Engineer: The target is the ATPase component of an ABC superfamily urea carboxylase-associated transporter.

Target sequence: MALLELKNIEKHYGDQVVLERLNVSVEEGEFVSIVGASGCGKTTFLKMLLGTESATKGEFLLDGQPISQEPDAQRGVVFQRYSVFPHLTVIGNVMLAEEFSTARWLGRVWGKKRHDIRERARAMLDQVGLLPAQNKYPHQLSGGMQQRLALAQALMKQPRILLLDEPFGALDPGIRNEMHLLISDLWERHRLTIFMITHDLKEGFSLGSRLWVFDKVRHDPQAPDRWGASITYDIPLDKKPAGKAPLNPALSQRENPELDQYPLLRERVRAS

Starting minibinder: MLSKEEEKRLLKNMRDFKGLIKLAREEGESEEELKEMREKMIRILKRRFPDAEDEVFEEFDKSLN

Co-folded model of the target and the binder:
């Protein structure tokens, strides 16, 4: 069953058509990279998935139900401007991401519960490679370290869907490669479904399990805002969805270990 | 031997790959980078469609140049 399904989606702002003819489904565990020209509706799509914007037409379904228009902890977001508390340490910021979801009194938790959250925060910082900086303050972090902090904060809420809006845009090339490996590791380890916007076509083609190219198919030079962008190309990549069987039955024949247990069935599947 | 559904998916993927190569070329990617992309595309297609004949992939590769 598809995690996400878009049926004839359009998005308008007044007379301006931003998105049109979106017809796509996404399974749990996919890592979808999104590329396209500036202003082609990539961020608008993320806003609709986040629930801060609604589609003008069509159906936008999550788990077969219309997507919620309210904030949802299962949909984590990493923007360049993720909220931090500058007067708290790195570990304090990561702990707070969970504390606000579990405590009503004083906004913080105490005792054994606080200790348990601290240990989970330290483990998360270790996963993103930021544990040595746990006692630093946000202003003491490089851009790459700030991105790692944002990832740790988002993941503390254990989201099913992680939204990345140009997560590498401000990073030097060497640090980008480290972040690519980190995001791929987190994707597989946490069995996330990821949507990542990037301006870099090579980056979008190299990372994840699927690439969408947003572009305008229809043009009217006299009315350039009449038609919106669509997903012009929907491209499979090297990696399979995290924790999912391949969607292509022919490919799954060679990569499905359950078939190895059934020699006669394996022969019949290959004989056709 | 590909089913009709598999054949349609293969053709769709090939069209989308051609579109991506054209876009990359228009954005000024070097010939070396384009070659790497084409090689990866062929690898992806062979893995996803192992029952397709090698001649199909050879024809597709020529069509990308």
């Amino acid at each position: 069953m598809a995690l996400l399904e878009l049926k004839n989606i359009e998005k308008h702002y007044g007379d301006q058509v931003v998105l049109e003819r979106l017809n796509v489904s996404v399974e749990e565990g996919e890592f979808v990279s999104i590329v396209g020209a500036s202003g082609c509706g990539k961020t608008t799509f993320l806003k609709m998935l986040l629930g801060t914007e609604s589609a003008t037409k069509g159906e936008f379904l999550l788990d077969g139900q219309p997507i919620s228009q309210e904030p949802d902890a299962q949909r984590g977001v990493v923007f360049q401007r993720y909220s931090v508390f500058p007067h708290l340490t790195v570990i304090g910021n990561v702990m707070l991401a969970e504390e606000f979801s579990t405590a009503r009194w004083l906004g913080r938790v105490w005792g054994k519960k606080r200790h348990d959250i601290r240990e989970r925060a330290r483990a998360m910082l270790d996963q993103v490679g930021l544990l040595p900086a746990q006692n630093k303050y946000p202003h003491q972090l490089s851009g790459g370290m700030q991105q790692r902090l944002a990832l740790a904060q988002a993941l503390m809420k254990q989201p099913r869907i992680l939204l990345l809006d140009e997560p590498f845009g401000a990073l030097d090339p060497g640090i980008r490669n480290e972040m690519h490996l980190l995001i791929s590791d987190l994707w597989e380890r946490h069995r996330l479904t990821i949507f990542m916007i990037t301006h870099d076509l090579k980056e979008g083609f190299s990372l994840g399990s699927r690439l969408w190219v947003f572009d305008k198919v229809r043009h009217d030079p006299q009315a350039p805002d009449r038609w919106g962008a669509s997903i012009t190309y929907d491209i499979p990549l090297d990696k399979k969805p995290a924790g999912k069987a391949p969607l292509n039955p022919a490919l799954s024949q060679r990569e499905n270990p359950e078939l190895d247990q059934y020699p006669l069935l394996r022969e019949r599947v290959r004989a056709s | 031997m590909l089913s009709k559904e598999e054949e349609k998916r293969l053709l769709k993927n090939m069209r989308d790959f051609k579109g991506l190569i054209k876009l990359a070329r228009e954005e000024g990617e070097s010939e070396e980078e384009l070659k790497e992309m084409r090689e990866k595309m062929i690898r992806i297609l062979k893995r996803r469609f192992p029952d397709a004949e090698d001649e199909v992939f050879e024809e597709f590769d020529k069509s990308l140049n």

Analyst: All structures and effects on binding here are computed predictions, not measurements.

Engineer: What does M37F+R47K do? In binder helix 2, M37 rests on target F205, while R47 hydrogen-bonds to the backbone of target L237 and D238.

Analyst: The modelled interface deteriorates. The binder shifts, F37 spreads over target L201, K202 and F205, and K47 bonds only to D238. Either the bulkier ring or the lost hydrogen bond could be responsible.

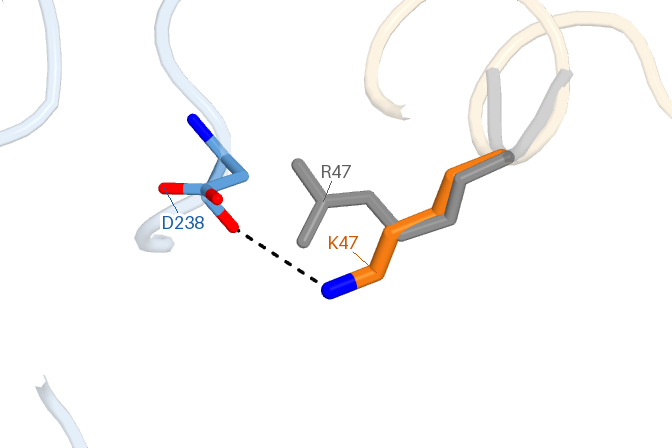
R47K beside target D238, with the old binder overlaid on the new pose, the old side chain gray, the new one orange and the target blue. Only one of the repeated predictions is pictured each time, with dashes for its possible hydrogen bonds; some don't hold up in repeat predictions, and the text doesn't count them.

Engineer: And K8L? That lysine in binder helix 1 has no steady target contact.

Analyst: It is expected to enhance affinity and becomes the parent sequence. In a shifted pose, L8 meets target L247 and S252, and binder R9 reaches target K244 and A245. Leucine probably supplies a hydrophobic partner for L247.

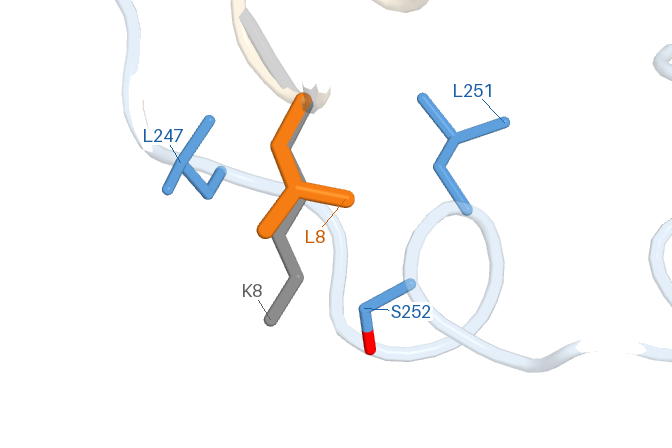
K8L near target L247, L251 and S252, with the old binder overlaid on the new pose.

Engineer: Binder M14 and F60 both lean on target Y262. How does M14F+F60Y fare?

Analyst: It underperforms in silico. Both rings touch Y262 and F14 adds target L265, but binder E55 loses target L264. The extra bulk may crowd this patch, though I cannot separate the two mutations.

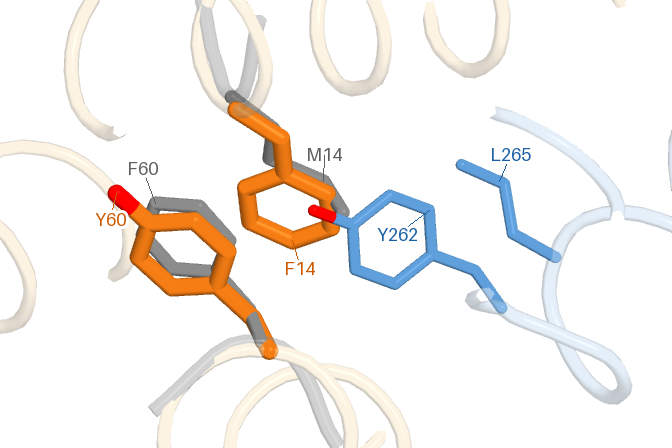
M14F+F60Y with target Y262 and L265.

Engineer: What about D16Q? The binder's aspartate lies against target strand residues Y233 and I235 and hydrogen-bonds to the D234 backbone.

Analyst: That is expected to be a much weaker binder. Q16 keeps those contacts, yet binder R9 loses its bond to target A245, and binder F17 leaves target P236. Perhaps the short, charged aspartate seats helix 1 in a way the longer, neutral glutamine cannot.

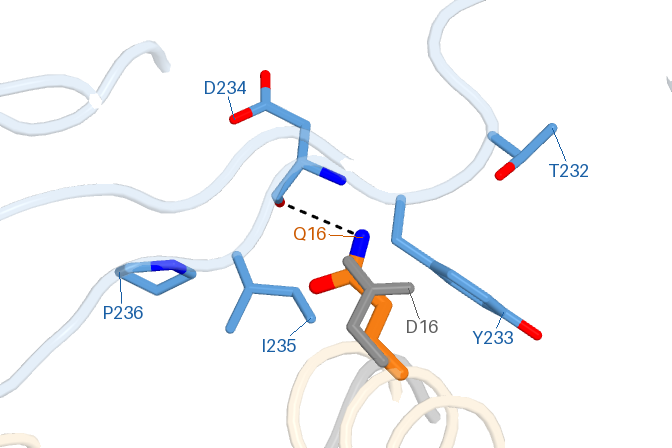
D16Q beside target residues T232 through P236.

Engineer: Does E39D matter? This helix 2 glutamate makes no lasting contact with the target.

Analyst: The prediction is essentially unchanged, so the parent sequence stays. Binder K40 picks up target D238, but D39 remains off the interface, where shortening an acid probably matters little.

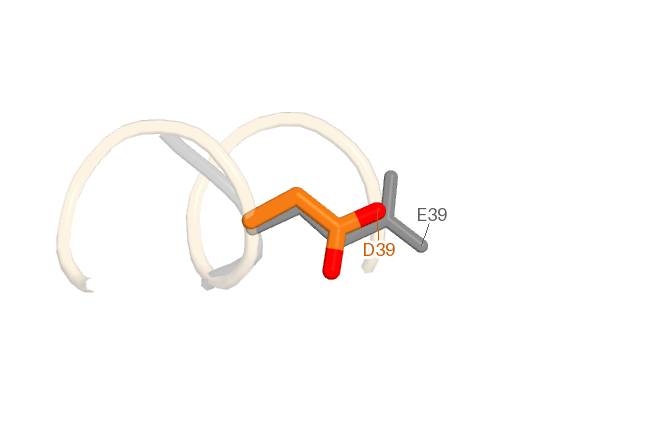
E39D, with no target residue close enough to draw.

Engineer: How about K12F+D16Y? Binder K12 only grazes target A245 and P246, and D16 sits against the target's Y233 to I235 stretch.

Analyst: The modelled interface deteriorates sharply, leaving no reliable pose from which to read contacts. Losing the aspartate again is a plausible cause, but F12 may contribute.

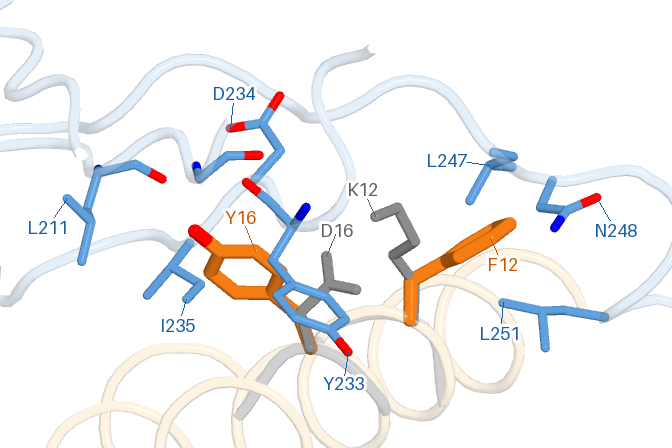
K12F+D16Y overlaid on the earlier design's pose, near target residues including Y233, D234, I235 and L247.

Engineer: What happens with R9Y? Binder R9 touches target L247, bonds to the A245 backbone and lies against K244 despite their like charges.

Analyst: It is expected to reduce affinity greatly. Y9 retains the packing and hydrogen bond without the charge repulsion, while binder R47 loses its bond to target D238. The local contacts do not explain so large a drop.

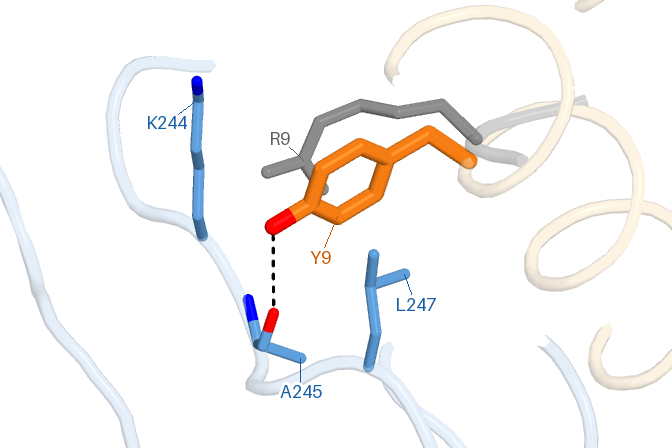
R9Y with target K244, A245 and L247.

Engineer: And E55Y, in binder helix 3, where the glutamate touches target L264?

Analyst: This design underperforms the parent sequence in silico. Y55 finds no stable partner, and the pose moves, separating binder L8 from target L247 and binder R9 from target K244. The ring may disturb how the whole binder sits.

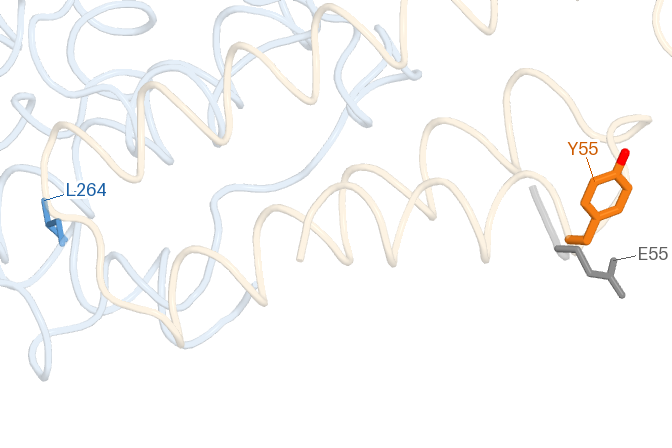
E55Y near target L264.

Engineer: What does M14I do on its own, given that the methionine rests on target Y262?

Analyst: It is expected to be a weaker binder, although I14 still touches Y262. Flexible, unbranched methionine may fit here better than either a branched chain or a ring.

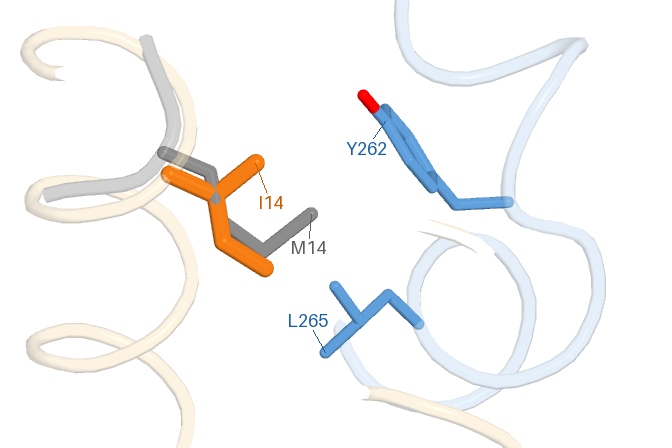
M14I with target Y262 and L265.

Engineer: How does N13D+M41Q compare? Binder N13 contacts target P236, and binder M41 contacts target F205.

Analyst: It outperforms in silico and is the new parent sequence. D13 stays on P236, while Q41 keeps F205 and adds a hydrogen bond to the P236 backbone. Binder F17 moves from P236 to F205, and binder I44 and R47 let go of target D238. Glutamine's amide plausibly helps by satisfying a backbone group, but D13 may share the credit.

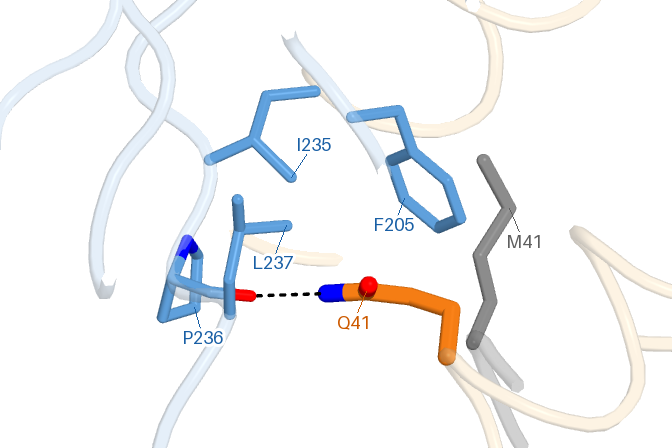
M41Q with target F205, I235, P236 and L237.

Engineer: What about R9Q+Q41F? Binder R9 engages target K244, A245 and L247, and Q41 has its contacts with F205 and the P236 backbone.

Analyst: The modelled interface deteriorates markedly. Q9 has no steady contact, and binder E59 loses target Y262. F41 touches target F205, I235 and P236, but its ring cannot replace the amide's hydrogen bond. That may matter, though neither mutation is isolated.

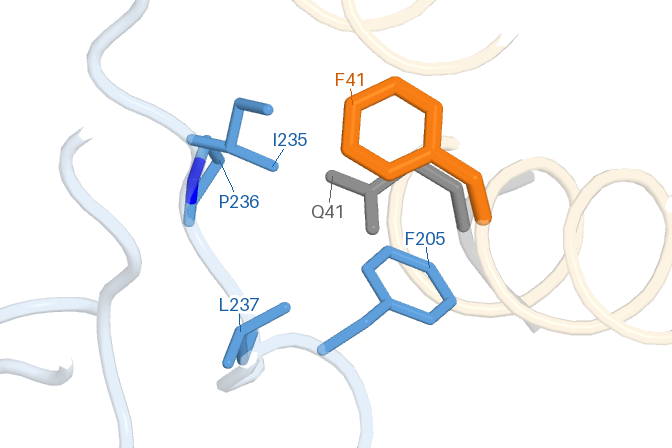
Q41F with target F205, I235, P236 and L237.

Engineer: And L2M? That leucine near the binder's N-terminus has no regular target partner.

Analyst: Predicted affinity holds about level, and the mutation is not kept. Binder R48 gains a bond to the target K240 backbone, but M2 stays clear of the target, which probably explains the indifference.

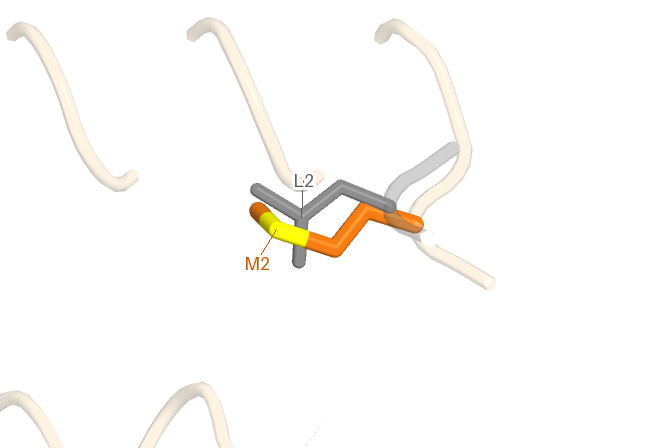
L2M, with no target residue within drawing range.

Engineer: What does E53P do? This binder loop residue just brushes target R268.

Analyst: It performs much like the parent sequence in silico and is left behind. P53 settles against R268, and binder K4 and L8 reach target Q253. The loop seems to tolerate proline, with no net benefit from the added contacts.

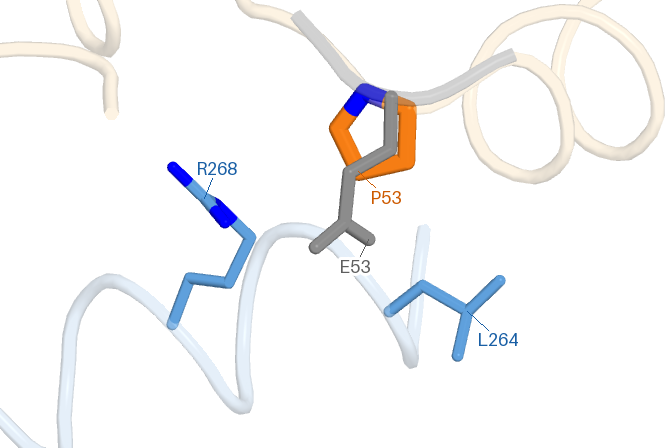
E53P near target L264 and R268.

Engineer: How about L8M? In the parent sequence, L8 nestles against target L247, L251 and S252.

Analyst: No real change in affinity is expected, so leucine stays. M8 keeps L247 and S252 but not L251, suggesting that either medium-sized hydrophobic side chain can serve.

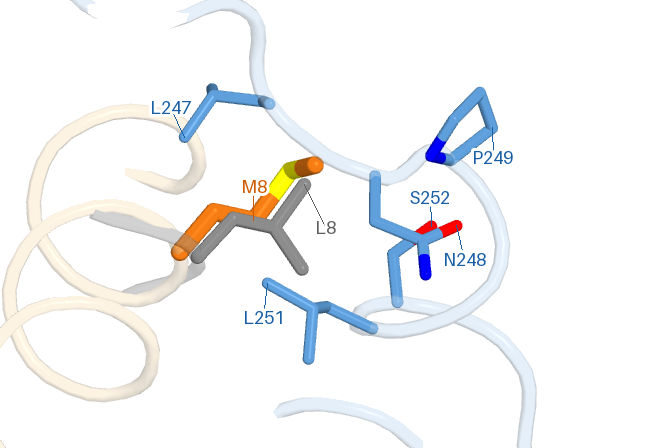
L8M with target L247, N248, P249, L251 and S252.

Engineer: And L8K+Q41M? It restores the starting residues where L8 covers the target L247 patch and Q41 meets F205 and P236.

Analyst: It is expected to be a far weaker binder. K8 makes no stable contact, M41 keeps F205 without the P236 hydrogen bond, and binder F17 swings back from F205 to P236. D13 evidently cannot sustain the gains alone, though the cost of each reversal is unclear.

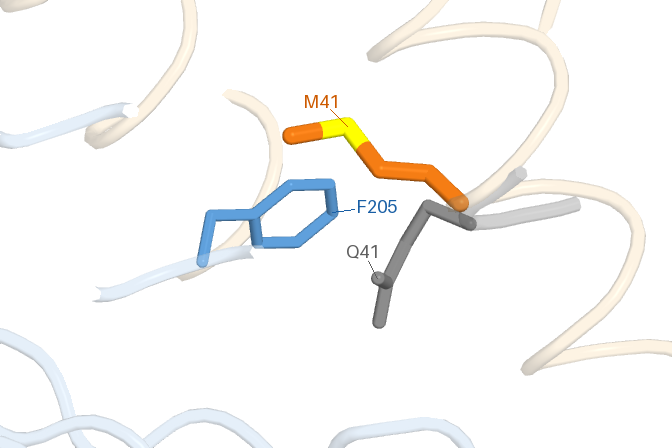
Q41M beside target F205, with the old binder overlaid on the new pose.

Engineer: What about M1Y+R9D? Binder M1 has no steady contact, while R9 lies along target K244, A245 and L247.

Analyst: The design roughly ties in silico and is not adopted. Y1 remains unengaged and D9 scarcely reaches L247, while binder K12 bonds to the target D234 backbone and binder E29 meets target K202. Arginine therefore looks dispensable. Relief of the repulsion with K244 might offset its lost contacts, but that alone cannot explain why tyrosine fares so poorly.

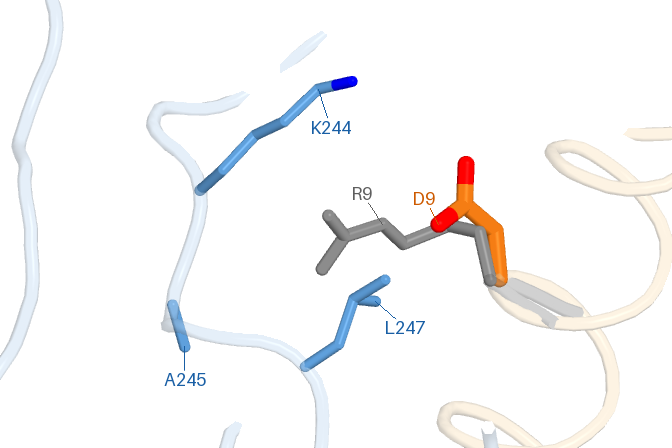
R9D with target K244, A245 and L247.

Engineer: Which design is best overall?

Analyst: The one carrying K8L+N13D+M41Q, which far outperforms the start in silico and has a confidently predicted interface.

Its sequence is: MLSKEEELRLLKDMRDFKGLIKLAREEGESEEELKEMREKQIRILKRRFPDAEDEVFEEFDKSLN

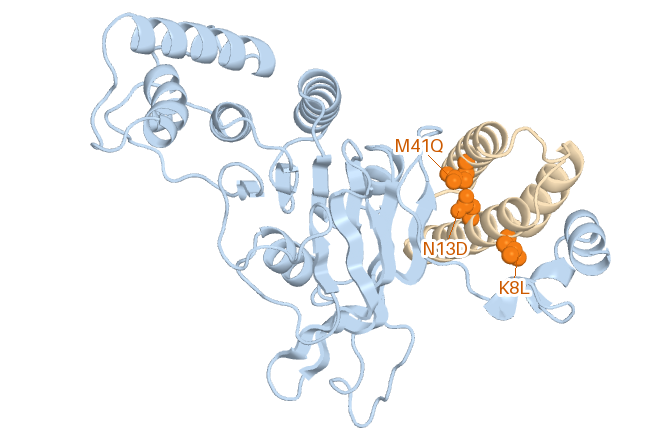
The final complex, with the target pale blue, the binder pale orange and side chains that differ from the start as orange spheres.

Engineer: So what does this target want from a binder?

Analyst: The predictions favor leucine or methionine at binder position 8, against the target's L247 patch, and methionine at 14, against target Y262. Polar groups suit the target's backbone: aspartate at 16 for D234, and glutamine at 41, introduced together with D13, for P236. In the model, binder F17, L20 and M37 also cover target F205, and binder L11, E59 and F60 surround Y262, although most of these are never varied.

The predictions disfavor lysine at 8, replacing D16, isoleucine at 14, and tyrosine at 9 or 55. Paired mutations that put new rings into the interface also fare poorly, even when they add contacts. Binder positions 2, 39 and 53 tolerate the substitutions tried but offer no predicted gain.